# A nanobody against bacterial Endonuclease I

The target was a bacterial Endonuclease I: MKYNTGQQKVSNYNYSLQLFWRDLYGRGGMTVYSQQRFGHVKPSWTNAEHIFPMAWVVNSLNCKDRKDCRRHSKRFKFIEADLHNIYPARKDLNMARGSYSFGEVDRELEERVWLDYEFEIDHKRKLVEPPHVNKGEVARAIFYIVDAYGLNLFRKQAELLRGWNKMDLPSEEEIRRNNMIEKLQQSRNYFIDHPEVIDAIWQDVLFD

The starting nanobody was: EVQLVESGGGLVQAGGSLRLSCVASGIGSISPFMAWYRQPPGNERDWVATIKDGDTDDADSVKGRFTVSRDNAKNTLYLQMNSLEPEDTATYYCWDWYKKIWGQGTLVTVSS

Residues are numbered sequentially along each chain, without an antibody numbering scheme. All structures and outcomes here were predicted by computation, and none was tested experimentally.

The site centred on a helical stretch of the target carrying K91, D92, M95 and A96, flanked by a loop containing S44 and by the region of I121 and H123. The nanobody began with CDR2 against K91 and M95, framework residues against K91 and D92, and CDR1 and CDR3 against A96 and H123. Each design was made from the best so far, the incumbent, and compared with it.

## The loops facing the target helix and H123

The first design, D58E/K100R, ranked worse. Binder D58 had hydrogen-bonded through its backbone to target K91, and binder K100 to the backbone of target I121. Both edits kept the charge while enlarging the side chain, yet the complex could no longer be placed reliably. Neither could be blamed individually.

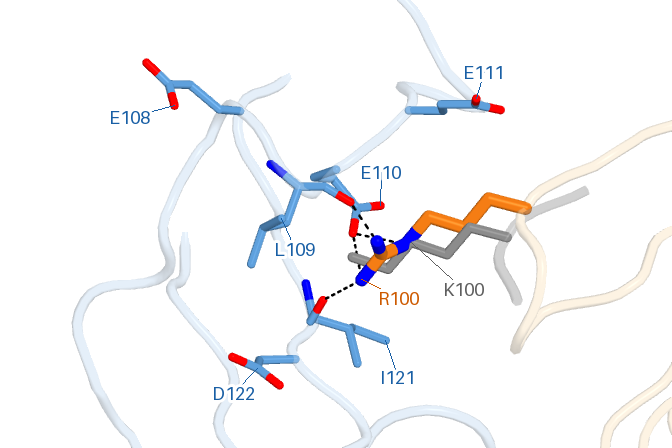
K100R is shown near target E108 and I121, with the old side chain gray, the new one orange and target residues blue. Only one of the repeated predictions is pictured each time, with dashes for its possible hydrogen bonds; the text follows the consensus of the predictions, so the two can differ.

D55E left predicted affinity about the same, and the incumbent stayed. Either acid only grazed target M95, so the extra methylene apparently had little to act on. A backbone hydrogen bond between binder R45 and target W114 disappeared without evident cost.

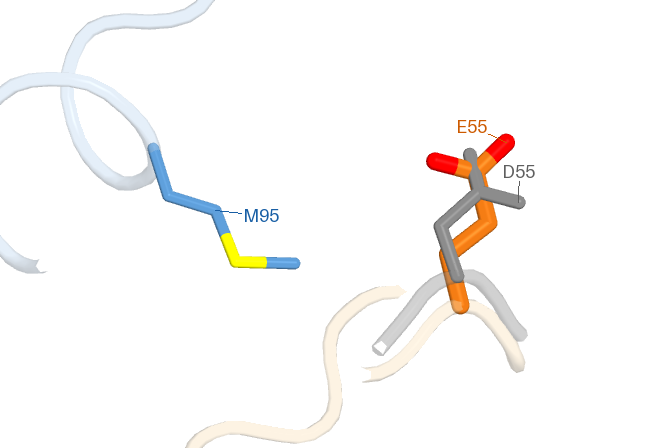
D55E is shown beside target M95.

With F33Q/T56G/D58G, computed binding fell sharply. Binder F33 had rested on target A96 and H123, T56 had brushed M95, and D58 had bonded to K91. No dependable pose emerged. Replacing a hydrophobic ring with an amide could have hurt, as could loosening CDR2 with two glycines.

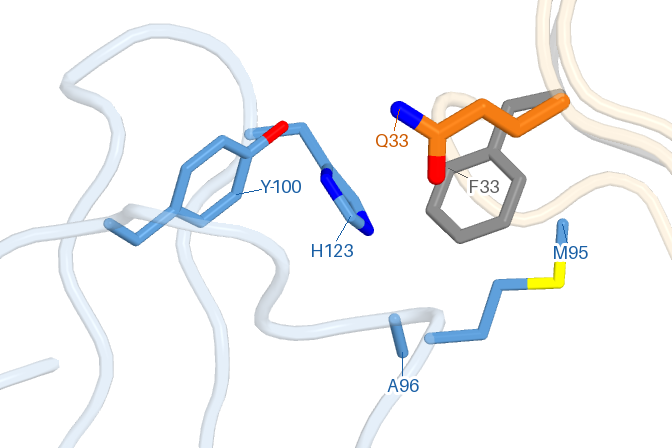
F33Q, laid onto the earlier design's pose, is shown with target M95, A96, Y100 and H123.

K52I ranked far worse. The binder's lysine had donated hydrogen bonds to the backbone of target M95 and A96, where carbonyls near a helix end would suit an ammonium group. Isoleucine could offer no such bonds, which probably contributed to the uncertain placement of this variant.

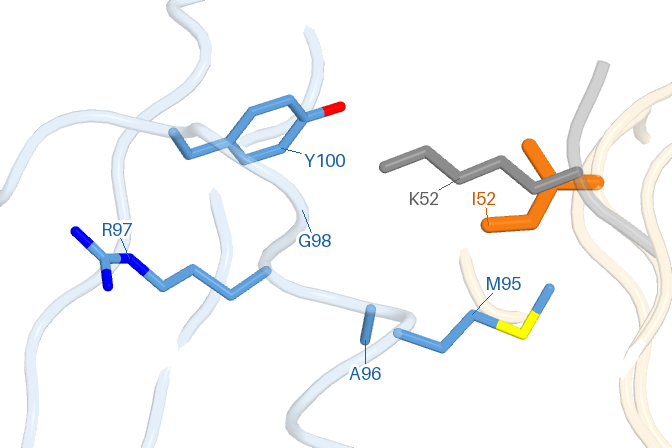
K52I is shown beside target M95, A96 and G98.

Y98A raised predicted affinity and became the incumbent. Alanine still lay against target H123, as the tyrosine had. Elsewhere, target W114 gained packing from binder W95 and lost its bond with binder R45. The smaller residue may have let CDR3 settle differently, though the contacts gave no clear reason for the gain.

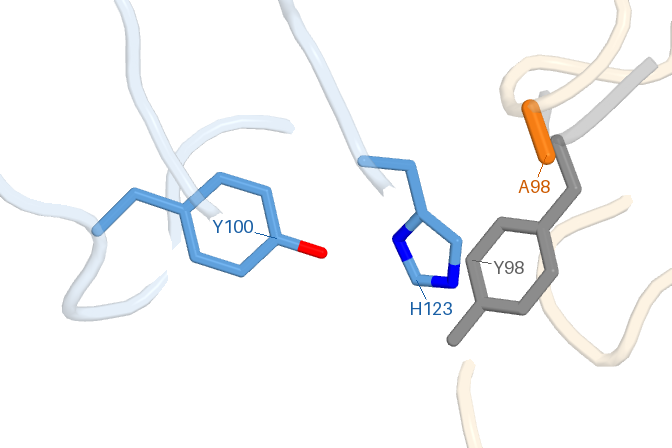
Y98A is shown with target Y100 and H123.

## CDR2 between the target's S44 and M95

Computed binding went up with A59N, which was carried forward. The binder's alanine had made no consistent contact, whereas asparagine hydrogen-bonded to target S44 and packed against S44 and W45. Its neighbours engaged too: binder D57 formed a salt bridge with target K91, and binder D60 added one with target K42 and a backbone-to-backbone bond with S44. A short, neutral amide seemed to fasten this segment to the target loop.

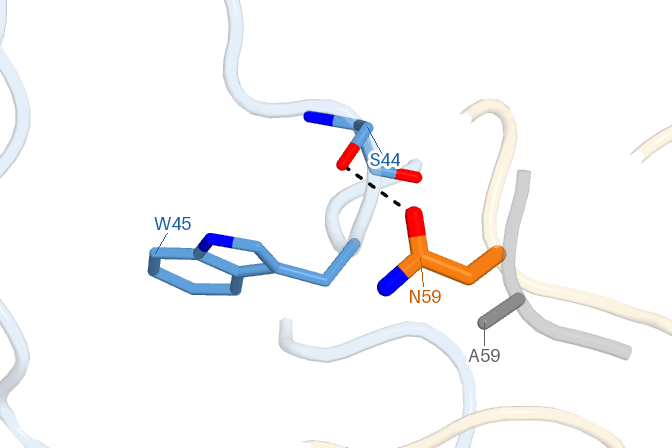
A59N is shown against target S44 and W45.

For N59K, predicted affinity was much lower. Lysine still touched target S44 but lost the hydrogen bond and the packing on target W45, while binder W102 left target L115. The side chain was probably too long to reproduce the amide's geometry, and it brought positive charge into a region containing the target's K42 and K91.

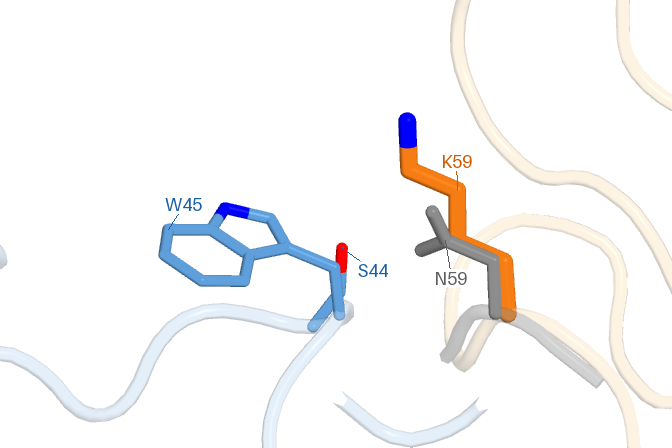
N59K is shown against target S44 and W45.

T56V/D57G/A98Y ranked better and took over as incumbent. Valine, like threonine, only skimmed target M95. Glycine gave up the salt bridge to target K91 and most of the M95 contact, while the restored tyrosine turned what had become a marginal contact with target H123 into packing. Binder Y37 and W102 picked up target V113, W102 left L115, and binder K63 no longer sat near the like charge of K91. No single edit could take the credit.

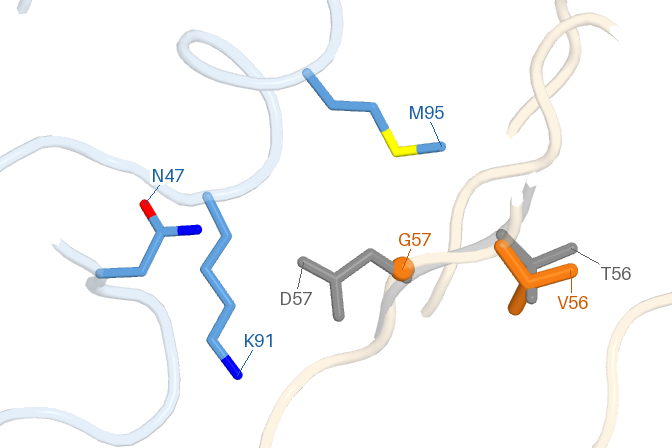
D57G and T56V are shown with target N47, K91 and M95.

K52R/V56A/N59R sent computed binding far down. Binder V56 had been peripheral, but K52 and N59 had supplied hydrogen bonds to the target's helix backbone and to S44. Bulky arginines may have fitted neither spot, although without a trustworthy pose this remained conjecture.

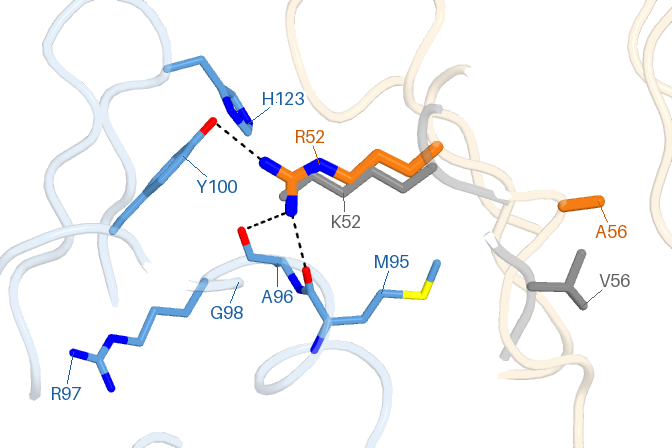
K52R and V56A are shown near target M95, A96 and G98.

The reversion N59A ranked far worse. Alanine abandoned target S44 and W45 and only brushed K91. Binder K52 also lost its bond to the M95 backbone, and binder Y37 shifted from target V113 to W114. This supported the idea that the asparagine helped seat the rest of CDR2.

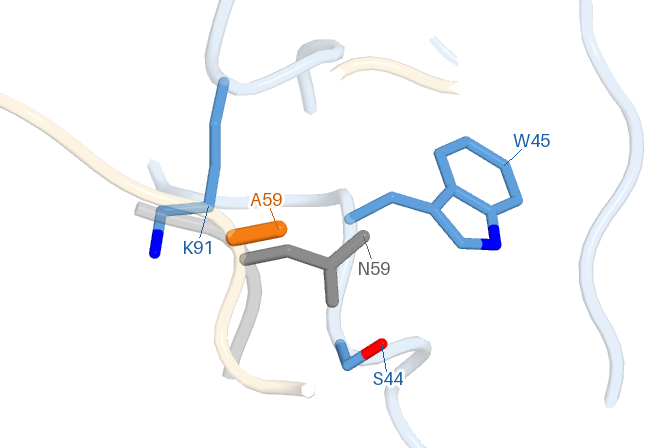
N59A is shown with target S44, W45 and K91.

## The helix face at M95 and A96

Predicted affinity was far lower with F33W. Phenylalanine had covered target A96 and H123, but tryptophan kept only H123. Binder K100 lost a salt bridge it had by then formed with target E108, and binder Y37 and W102 came off target V113, with Y37 moving to W114. The indole was probably too large to sit over A96 without shifting the interface.

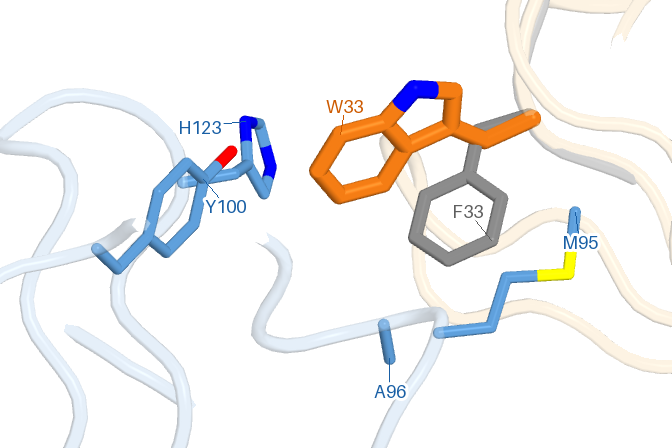
F33W is shown with target M95, A96 and H123.

T50I brought a large drop in computed binding. Threonine had packed on target M95, and isoleucine reached both M95 and D92. Meanwhile binder N59 lost packing on target S44, Y37 on V113 and K100 on E108, although binder W102 gained target L115. Extra hydrophobic bulk against an aspartate may have wedged the surfaces out of register.

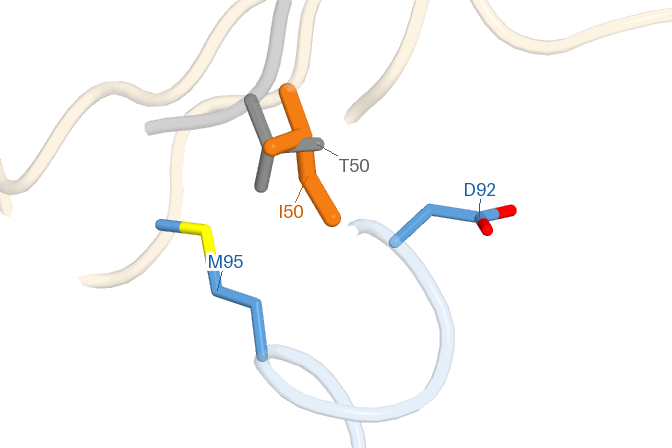
T50I is shown against target D92 and M95.

The G57N design ranked far worse. Glycine had just grazed target M95, and asparagine made only glancing contacts with target N47, K91 and M95. Binder K63 again approached K91. A neutral side chain could not offset that like charge, which may have mattered, but the contacts explained the size of the loss poorly.

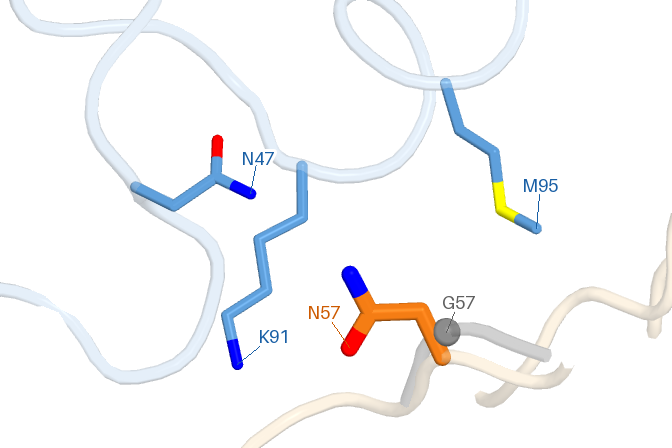
G57N is shown with target N47, K91 and M95.

Computed binding went down steeply for K52P/Y98K. Proline removed the donor to the target's M95 and A96 backbone and would have constrained CDR2, while lysine replaced the ring that had lain on target H123. The docking was too uncertain to reveal new contacts, and either edit could have been responsible.

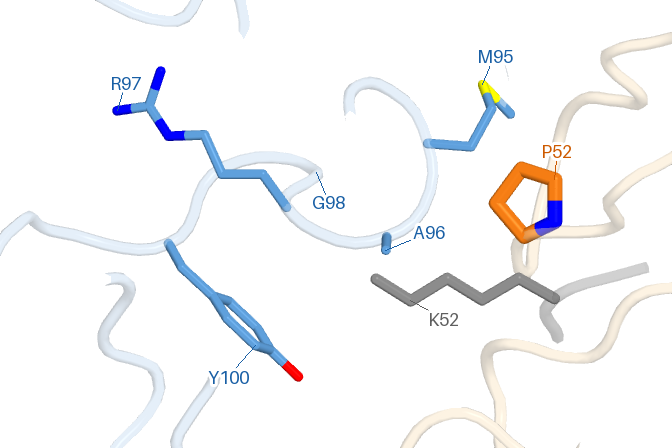
K52P is shown beside target M95, A96 and G98.

## From the helix across to H123

D55L/Y98Q gave much lower predicted affinity. Binder position 55 remained at the fringe of target M95, so leucine found little to bury itself against. Glutamine scarcely reached target H123, where tyrosine had packed, and binder K100 lost both its packing and its salt bridge with target E108. The visible losses lay in CDR3, but the two edits were confounded.

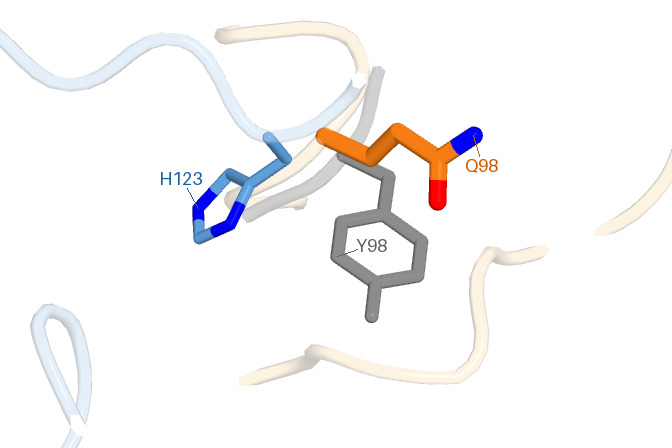
Y98Q is shown beside target H123.

K52I, now on the newer incumbent, ranked worse. This time a pose was resolved, with isoleucine packing on target M95 in place of lysine's bonds to the M95 and A96 backbone. Hydrophobic contact apparently did not make up for the lost polar anchor.

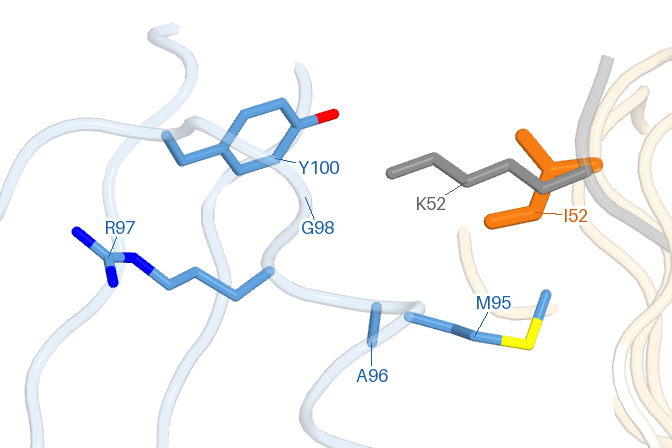
K52I is shown with target M95, A96 and G98.

Predicted affinity was higher for F33L/G57D, which became the incumbent. Leucine kept the packing on target A96 and let go of H123, while aspartate traded glycine's faint M95 contact for a salt bridge with target K91. Binder W47 gained packing on target W45. These changes came despite binder K63 returning near K91 and binder K52 losing its bond to A96. The smaller hydrophobe and the restored charge were both plausible contributors, and neither was tested alone.

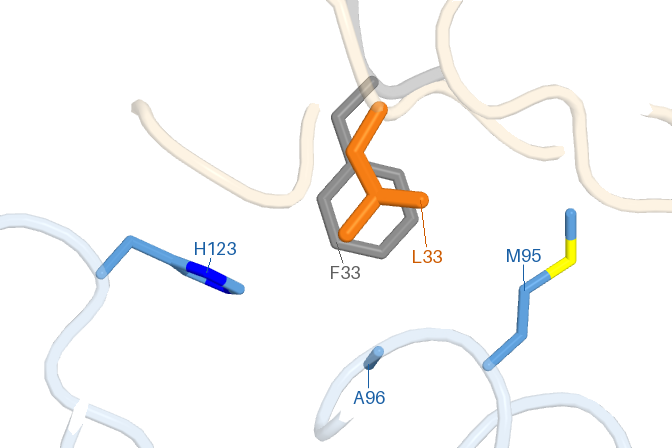
F33L is shown with target M95, A96 and H123.

Y98Q by itself lowered computed binding. Glutamine packed on target H123, as tyrosine had, but binder K52 lost its bond to the M95 backbone and binder K100 its packing on target E108. Relief of the repulsion between binder K63 and target K91 did not compensate. Since alanine had earlier done well here, the cause was probably glutamine's fit in this setting rather than a strict need for a ring.

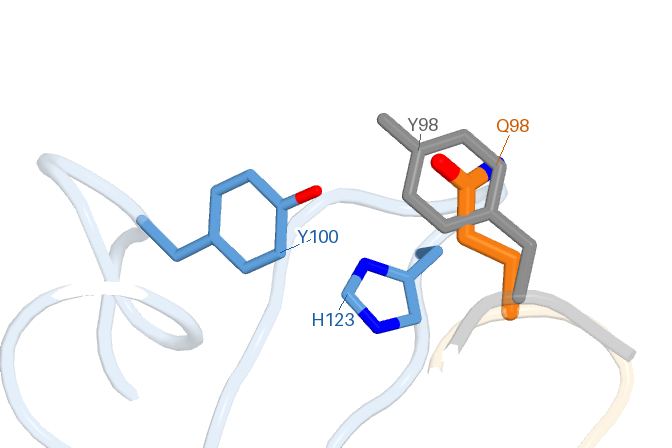
Y98Q is shown with target Y100 and H123.

## The complex as a whole

The best design overall was the one produced by F33L/G57D: EVQLVESGGGLVQAGGSLRLSCVASGIGSISPLMAWYRQPPGNERDWVATIKDGDVDDNDSVKGRFTVSRDNAKNTLYLQMNSLEPEDTATYYCWDWYKKIWGQGTLVTVSS

Its net edits were F33L/T56V/A59N. It ranked far better than the starting nanobody, and its interface was predicted with confidence.

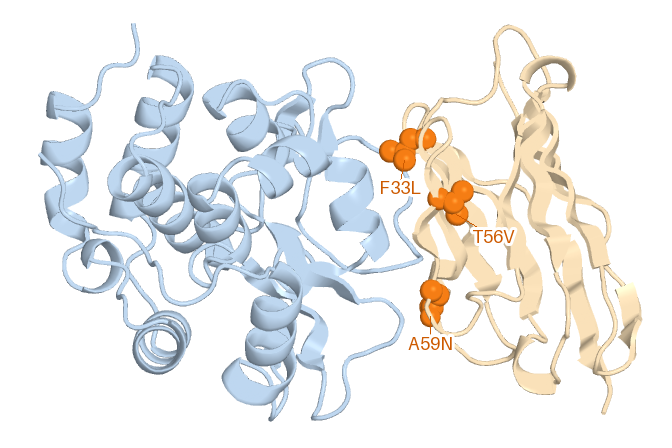
The whole final complex is shown with the target pale blue, the binder pale orange and side chains that differ from the start as orange spheres.

The predictions favored a polar grip from CDR2 and the adjoining framework. Binder position 59 did best as asparagine against target S44 and W45, and position 52 as lysine donating to the helix backbone. Binder D57 and D60 answered target K91, with D60 also reaching K42, although glycine could serve at 57.

Over the helix, the predictions favored modest bulk: threonine at binder 50 on target M95, and leucine or phenylalanine at 33 on A96. Binder Y37, W47 and W97, never edited, surrounded target D92. In CDR3, binder K100 bridged target E108 and the I121 backbone, while Y98 covered H123, where alanine had also worked. Positions 55 and 56 stayed peripheral.

The substitutions to avoid, on these predictions, were tryptophan at binder 33, isoleucine at 50 or 52, asparagine at 57, lysine or alanine at 59, and glutamine at 98. Added bulk or contact was not enough when the surrounding hydrogen bonds, salt bridges and packing gave way.